# Changing an antibody Fv against a GIY-YIG nuclease family protein

The target was a GIY-YIG nuclease family protein from the Bacteroidota/Chlorobiota group.

Target sequence: MNFVYVLKSQQDGKRYIGLTNNLEKRLRQHNSGKVKSTKNRRPFSLVYYEEFEDRSEAAQREKFFKTGKGREFLNNKLMVL

Starting Fv, numbered sequentially along each chain: VH: QVQLQESGPGLVAPSQSLSITCTVSGFSLTSYWVNWVRQPPGKGLEWLGMINSYGDTNYNSALKSRLSISKDNSKSQVFLKMNSLHTDDTARYYCARQRSAASDYWGQGTTLTVSS VL: DIVLTQSPASLSASVGETVTITCRASGNITALFAWYQQKQGKSPQLLVYYTDDLADGVPSRFSGSGSGTQYSLKINSLQPEDFGSYYCQHSDLWTATFGGGTKLEIK

Folding the sequences together gives this model.
């Protein structure tokens, strides 16, 4: 199972979008400082995710969430989180 | 054809232990998580715990000291064990598949009566 | 831990009416929020996940909404098969919590 996930930084209030096959482990890595790009934005909370059996579909969805339209989708889904 | 089926002892005396088996079909325990939920007669749903696809577990904090969840991926089985039973543990016990942070398929449940 | 307070605890309504069931969280929660229907003597069935997404096969007369601490399930044009109990649930990935339930009865 592949997960496209959305985190919210408690430091800056901004989102982080990622792709993993182990959601619990990846969240722990972000919050323990093992991820260089998010180390200074800790702590994070998981606010949304989607599941995909196909990794290629997950990668396309991750890319979509990083576009302007993807941001609009997430804003509506999360109601200004 | 996602299916879950619980199998348990039915009647147990206080202070003994409960063992319930959840047998699943139509999905792999290496891909999906399983929740355990109970419902006392005439009461609401109470989450007991879960096991993820990698075998990691978490439990309801009020019951954690008495609960153990495990699985056998090759047999498509998830196991719930509860020690030191009380009459208040009388309930219908369900296993359910977790998807999208919700329980999308449920077993029919098995009734446990704890009676002296 | 988050506590979900579900209201009303019971509700009487007639076929064709619109009803709303609410669930209040003791603190801010995320969109990882679900609603279940349980008919008497049956297992629970998923109605809504991610706050407002309908599960497969659920009629469009059901709708979920909410954010922050307030979440609702609305049933438009109530049908005979809609009577039963309803439960809200939230998850923070590793845990789940259910509301106390709402019994929906024929008036």
């Amino acid at each position: 199972m592949n997960f496209v996930y959305v985190l919210k930084s408690q430091q800056d209030g901004k989102r982080y979008i990622g792709l993993t096959n182990n959601l619990e482990k990846r969240l722990r890595q972000h919050n323990s400082g093992k991820v260089k790009s998010t180390k200074n934005r800790r702590p994070f909370s998981l606010v949304y995710y989607e599941e995909f059996e196909d990794r290629s579909e997950a990668a396309q969805r991750e890319k979509f969430f990083k576009t302007g339209k993807g941001r609009e989708f997430l804003n509506n889904k999360l109601m200004v989180l | 054809q996602v299916q879950l089926q619980e199998s348990g002892p039915g009647l147990v005396a206080p202070s003994q232990s409960l063992s319930i088996t959840c047998t699943v079909s139509g999905f792999s325990l290496t891909s999906y998580w399983v929740n355990w939920v109970r419902q006392p007669p005439g009461k609401g749903l109470e989450w007991l715990g879960m096991i993820n696809s990698y075998g990691d577990t978490n439990y309801n904090s009020a019951l954690k000291s008495r609960l153990s969840i495990s699985k056998d991926n090759s047999k498509s089985q998830v196991f719930l064990k509860m020690n030191s039973l009380h009459t208040d543990d009388t309930a219908r016990y369900y296993c359910a598949r977790q998807r999208s942070a919700a329980s999308d398929y449920w077993g029919q449940g098995t009734t446990l009566t704890v009676s002296s | 831990d988050i506590v979900l307070t579900q209201s009303p605890a019971s509700l009487s309504a007639s076929v064709g009416e619109t009803v709303t069931i609410t669930c209040r969280a003791s603190g801010n929660i995320t969109a990882l929020f679900a609603w279940y229907q349980q008919k008497q003597g049956k297992s629970p069935q998923l109605l809504v996940y991610y706050t407002d997404d309908l599960a497969d096969g659920v009629p469009s007369r059901f709708s979920g909404s909410g954010s922050g601490t307030q979440y609702s399930l609305k049933i438009n044009s109530l049908q005979p098969e809609d009577f039963g109990s309803y439960y809200c649930q939230h998850s923070d990935l590793w845990t789940a919590t259910f509301g106390g339930g709402t019994k929906l009865e024929i008036k």

Every structure and outcome here came from computational prediction, and none was measured in an experiment.

## Heavy-chain Ser100→His and light-chain Leu93→Val

With heavy-chain Ser100→His in CDR-H3 and light-chain Leu93→Val in CDR-L3, the variant was expected to be a stronger binder than the starting design. Ser100 had hydrogen-bonded to target Glu51 through both its backbone and its side chain, and histidine kept only the backbone bond. Valine, a carbon shorter than leucine, still reached the target's hydrophobic Leu23 and Leu46, while light-chain Leu32 gained contact with target Tyr48.

Neither change was tested alone, so neither could take the credit. Both were carried forward as the baseline, the best design so far.

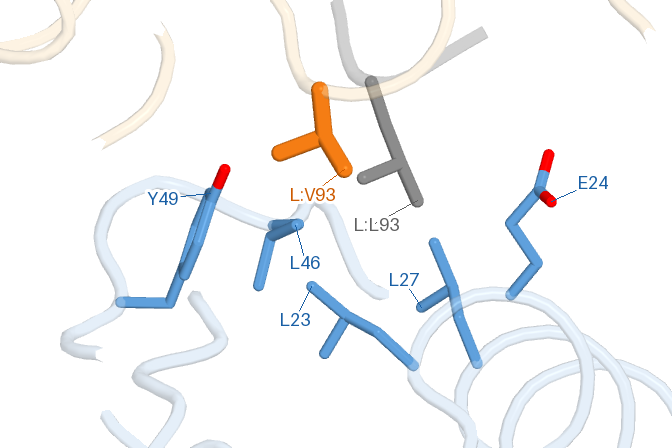
Light-chain Leu93→Val, with the old side chain in gray, the new one in orange, and target Leu23, Glu24, Leu27, Leu46 and Tyr49 in blue. In every panel, a dashed line is a polar contact in that particular model; only those that persist from model to model count as bonds in the text.

## Light-chain Tyr50→Leu

Light-chain Tyr50→Leu, in CDR-L2, was expected to give a stronger binder. The tyrosine had rested against target Tyr48 and Glu50 and hydrogen-bonded to the backbone of Tyr49. Of these, leucine kept only the Tyr48 contact, although the position's backbone hydrogen bond to target Lys77 also survived.

The gains appeared on the heavy chain. Tyr32 settled against target Glu53, and Arg99 lay along target Glu51 and bonded to its backbone. The smaller side chain may have let the whole Fv sit more comfortably. Leu50 joined the baseline.

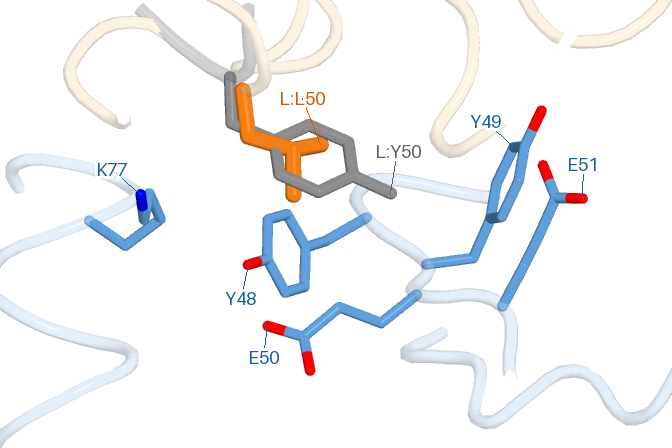
Light-chain Tyr50→Leu beside target Tyr48, Tyr49, Glu50, Glu51 and Lys77.

## Heavy-chain Ala101→Gly

A stronger binder was expected from heavy-chain Ala101→Gly in CDR-H3. Removing the methyl group ended this residue's packing against target Tyr49 but preserved its backbone hydrogen bond there.

The light chain adjusted too. Ala31 formed a backbone-to-backbone hydrogen bond with Val47 in a target strand, and Val93 reached target Glu24. Meanwhile Ala31, Leu32 and Val93 lost contact with target Lys77, Tyr48 and Tyr49, respectively. Glycine's small size or flexibility plausibly allowed this rearrangement, and the change was kept in the baseline.

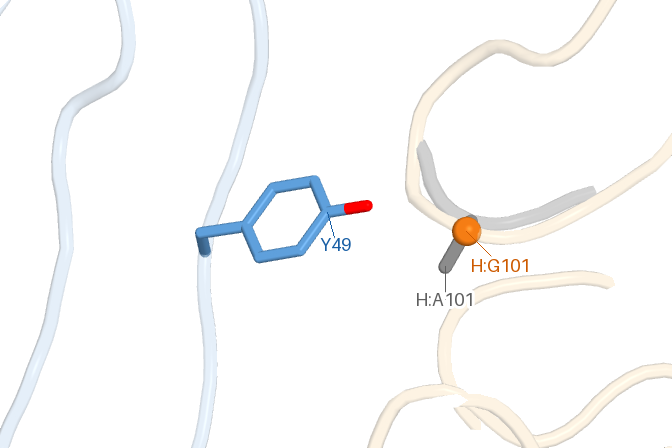
Heavy-chain Ala101→Gly next to target Tyr49.

## Light-chain Leu32→Ala and Leu50→Tyr

Combining light-chain Leu32→Ala in CDR-L1 with the reversal Leu50→Tyr was expected to make a much weaker binder than the baseline. Leu32 had leaned on target Tyr49 and Leu50 on its neighbor Tyr48. Without them, the Fv could not be placed reliably on the target. Tyrosine at position 50 had been compatible with docking in earlier designs, which cast suspicion on the alanine, but this variant did not separate the two.

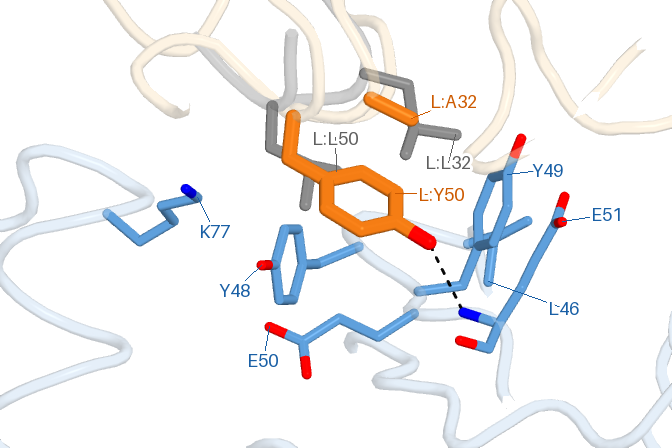
Light-chain Leu32→Ala and Leu50→Tyr among target Leu46, Tyr48, Tyr49, Glu50, Glu51 and Lys77.

## Light-chain Val93→Asn

The light-chain Val93→Asn variant was expected to be a weaker binder. In the baseline, valine nestled against Leu23, Glu24 and Leu27 on a target helix, whereas asparagine found no consistent partner. Neighboring light-chain Trp94 picked up target Leu23, Glu24 and Leu46, and heavy-chain Gln98 lost its hydrogen bond to target Tyr49. A polar amide probably suited this leucine-rich patch poorly, and valine stayed.

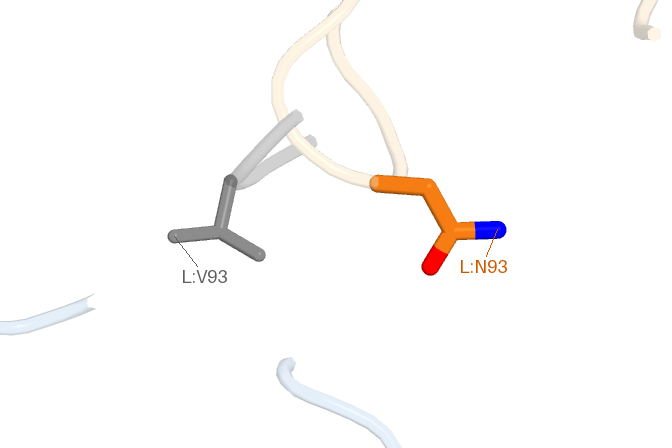
Light-chain Val93→Asn, with the old binder overlaid on the new pose and no target residue near enough to draw.

## Light-chain Leu32→Ile

Light-chain Leu32→Ile was expected to yield a weaker binder. Isoleucine kept the contact with target Tyr49 and added Tyr48, while light-chain Thr30 and Trp94 gained target Leu46 and Glu24, respectively.

The heavy chain, however, lost hydrogen bonds from Asn58 to target Glu24, from Gln98 to Tyr49, and from Arg99 to the Glu51 backbone. Isoleucine branches closer to the backbone than leucine does, and that shape may have nudged the Fv enough to cost more than the extra packing returned.

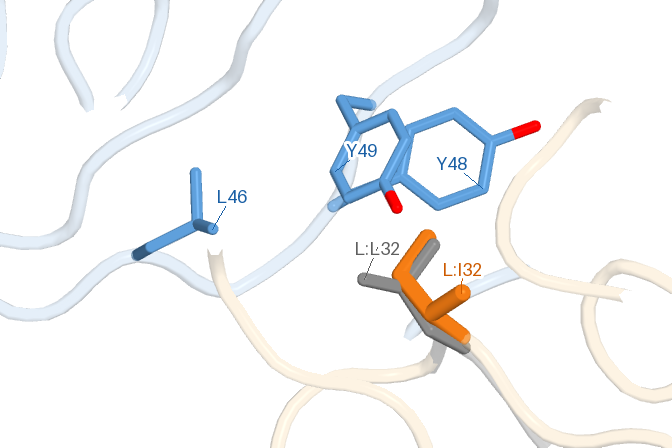
Light-chain Leu32→Ile with target Leu46, Tyr48 and Tyr49.

## Heavy-chain His100→Lys and light-chain Asp52→Glu

Heavy-chain His100→Lys came with light-chain Asp52→Glu in CDR-L2, and the result was expected to be a far weaker binder. In the baseline, His100 lay against target Glu50 and Glu51 and hydrogen-bonded with the latter, while Asp52 formed a salt bridge to target Lys77.

Lysine near glutamates looks attractive, and Asp→Glu preserves charge, yet no dependable complex emerged. Shape and reach may have mattered more than charge alone, though the responsible change could not be identified.

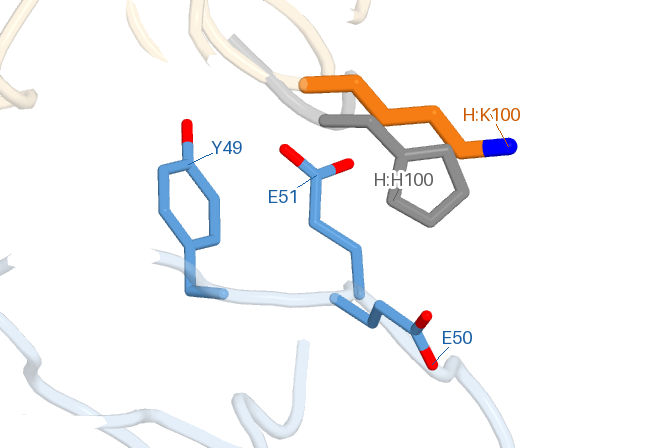
Heavy-chain His100→Lys near target Tyr49, Glu50 and Glu51.

## Heavy-chain Arg99→Lys and light-chain Leu50→Val

Together, heavy-chain Arg99→Lys in CDR-H3 and light-chain Leu50→Val were expected to produce a much weaker binder. Arg99 had held target Glu51 through packing and a hydrogen bond to its backbone, and Leu50 had engaged target Tyr48 and Lys77. The new binding arrangement was too uncertain to interpret. Both replacements kept their chemical class but shortened the side chain, so either might have fallen short of its partner.

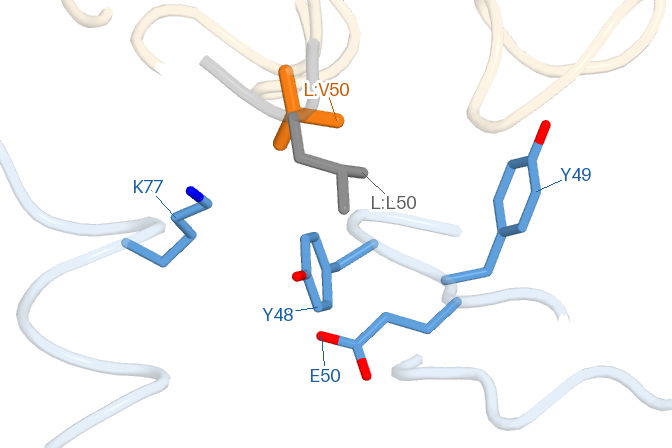
Light-chain Leu50→Val beside target Tyr48, Tyr49, Glu50 and Lys77.

## Light-chain Val93→Ala

With light-chain Val93→Ala, the Fv was expected to be a much weaker binder. Alanine touched target Tyr49 instead of the helix residues Leu23, Glu24 and Leu27. Light-chain Trp94 gained contact with target Glu24, and heavy-chain Asn58 lost its hydrogen bond to that residue. Taken with the asparagine result, this suggested that position 93 needed enough nonpolar bulk to reach the helix.

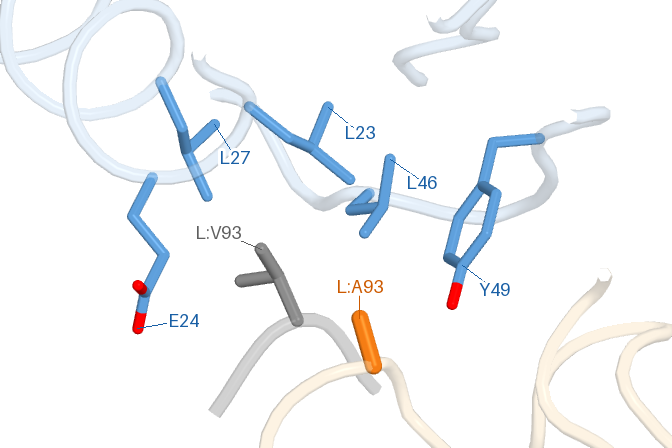
Light-chain Val93→Ala with target Leu23, Glu24, Leu27, Leu46 and Tyr49.

## Light-chain Thr30→Arg and Val93→Ile

Pairing light-chain Thr30→Arg in CDR-L1 with Val93→Ile gave a variant expected to be a far weaker binder. Arginine retained threonine's contact with target Val47, and also touched Leu46 and hydrogen-bonded to its backbone. Isoleucine kept valine's helix contacts and added target Leu46.

At target Glu24, light-chain Trp94 again gained contact while the heavy-chain Asn58 hydrogen bond disappeared. These contacts did not readily explain so large a setback, and neither change could be blamed alone.

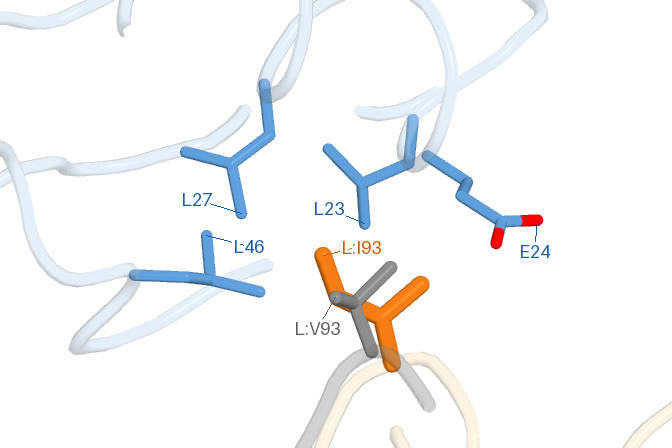
Light-chain Val93→Ile against target Leu23, Glu24, Leu27 and Leu46.

## Heavy-chain Ser31→Trp and light-chain Leu32→Ile

Heavy-chain Ser31→Trp in CDR-H1, combined with light-chain Leu32→Ile, was expected to make a weaker binder. Serine had only grazed target Met1, whereas tryptophan rested on both Met1 and Glu53. Ile32 again spanned target Tyr48 and Tyr49, and the hydrogen bonds from heavy-chain Gln98 and Arg99 again vanished. The resemblance to Leu32→Ile alone suggested that the tryptophan's added surface did not make up for the isoleucine.

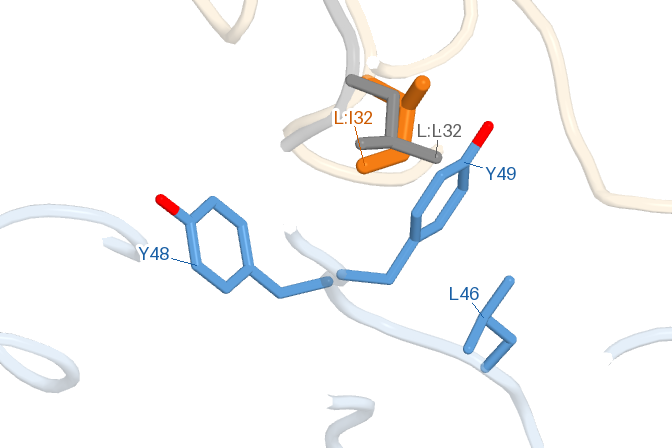
Light-chain Leu32→Ile alongside target Leu46, Tyr48 and Tyr49.

## Light-chain Leu32→Gly

After light-chain Leu32→Gly, a much weaker binder was expected. The change removed the side chain that had met target Tyr49, and the prediction no longer settled on a trustworthy complex. Lost packing and a looser loop could both have contributed. With the isoleucine and alanine-containing variants, this pointed to a need for leucine's size and shape.

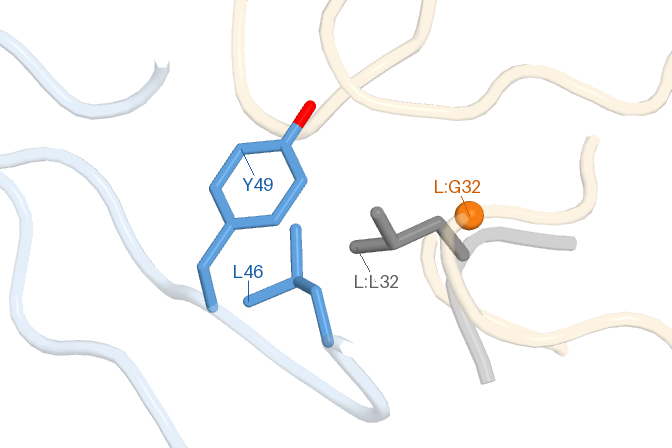
Light-chain Leu32→Gly near target Leu46 and Tyr49.

## Heavy-chain Gln98→Arg and light-chain Asp53→Ile

The variant carrying heavy-chain Gln98→Arg in CDR-H3 and light-chain Asp53→Ile in CDR-L2 was expected to be a weaker binder. Glutamine's hydrogen bond to target Tyr49 gave way to glancing contacts with Tyr49 and Glu51. Aspartate had formed a salt bridge with target Lys77, which the uncharged isoleucine merely brushed.

Heavy-chain Asn58 and Gly101 also lost their hydrogen bonds to the target. On the light chain, the Asp92 backbone bonded to target Tyr49, Leu32 gained Tyr48, and Trp94 traded Leu27 for Glu24. The polar losses probably outweighed these gains, with each change's share unresolved.

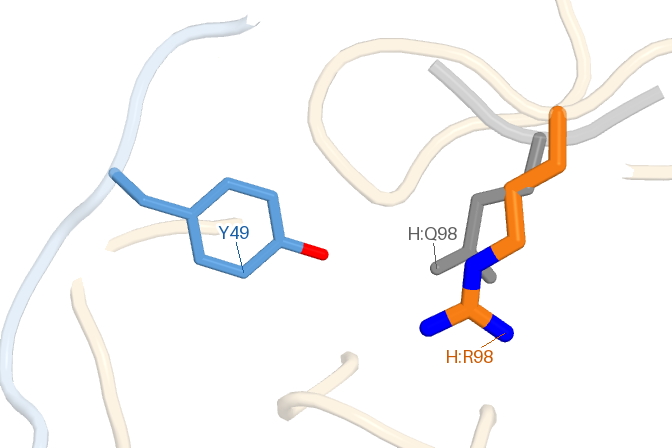
Heavy-chain Gln98→Arg beside target Tyr49.

## Heavy-chain Arg99→Ser

On its own, heavy-chain Arg99→Ser was expected to give a much weaker binder. Serine hydrogen-bonded to target Glu51 but reproduced neither arginine's packing nor its bond to that residue's backbone. Heavy-chain Gln98 also let go of target Tyr49 and light-chain Ala31 of Tyr48, although light-chain Trp94 gained Glu24. A short polar group apparently could not replace a long, positive side chain at this acidic stretch.

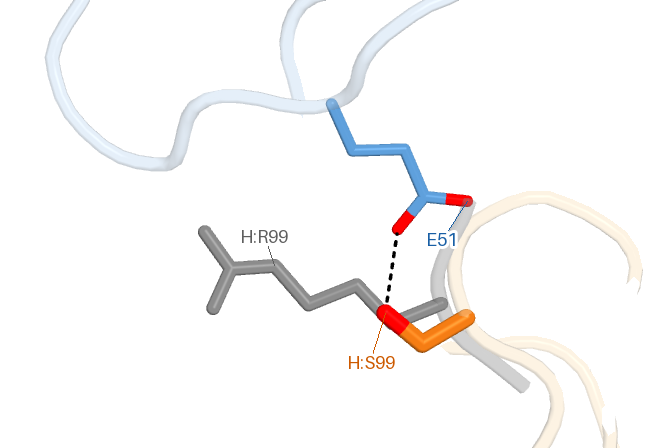
Heavy-chain Arg99→Ser next to target Glu51.

## Heavy-chain Asn52→Asp

Heavy-chain Asn52→Asp, in CDR-H2, was expected to leave the Fv a far weaker binder. Asparagine had hydrogen-bonded to target Glu24. Aspartate, nearly identical in shape, lacked the amide donor and put a negative charge beside the glutamate. With heavy-chain Asp56 already nearby, repulsion was a likely cause.

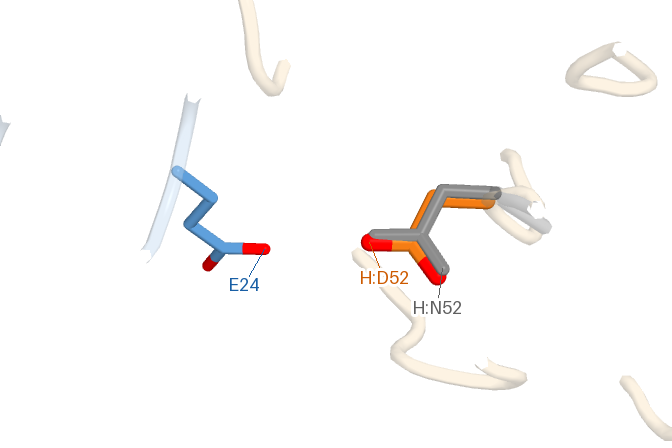
Heavy-chain Asn52→Asp next to target Glu24.

## The resulting design and what the target wants

The best design combined heavy-chain Ser100→His and Ala101→Gly with light-chain Tyr50→Leu and Leu93→Val. It was expected to be a much stronger binder than the starting Fv, and its interface was predicted with confidence.

Final sequence: VH: QVQLQESGPGLVAPSQSLSITCTVSGFSLTSYWVNWVRQPPGKGLEWLGMINSYGDTNYNSALKSRLSISKDNSKSQVFLKMNSLHTDDTARYYCARQRHGASDYWGQGTTLTVSS VL: DIVLTQSPASLSASVGETVTITCRASGNITALFAWYQQKQGKSPQLLVYLTDDLADGVPSRFSGSGSGTQYSLKINSLQPEDFGSYYCQHSDVWTATFGGGTKLEIK

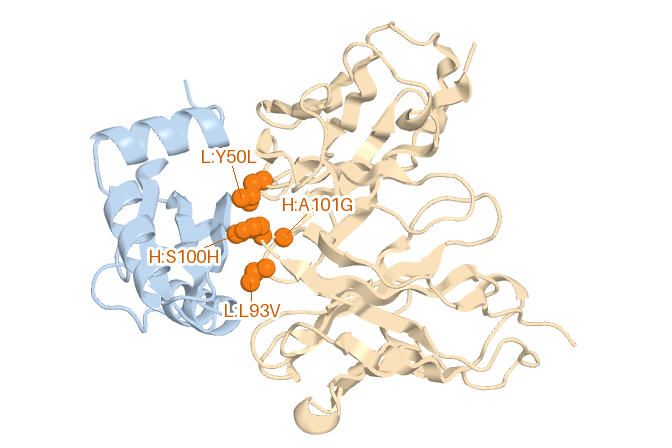
The whole final complex, with the target in pale blue, the binder in pale orange, and side chains that differ from the start as orange spheres.

Along the target strand from Val47 to Glu51, the predictions favored leucines at light-chain positions 32 and 50, against Tyr49 and Tyr48. From the heavy chain, they favored a hydrogen-bonding Gln98 and a minimal Gly101 at target Tyr49, with a long Arg99 and a His100 ring at Glu51. The evidence for Gln98 and His100 came only from paired changes.

At the target helix, they favored a compact hydrophobic valine at light-chain position 93 and a neutral hydrogen-bond donor at heavy-chain position 52, facing Glu24 along with heavy-chain Asn58. Light-chain Asp52 and Asp53 supplied acidic partners for target Lys77, though neither was varied alone.

The predictions argued against shrinking or rebranching light-chain Leu32, making light-chain Val93 smaller or polar, shortening heavy-chain Arg99, and adding negative charge near target Glu24. Extra contact was a poor guide by itself: variants that gained packing while losing heavy-chain hydrogen bonds were expected to be weaker binders.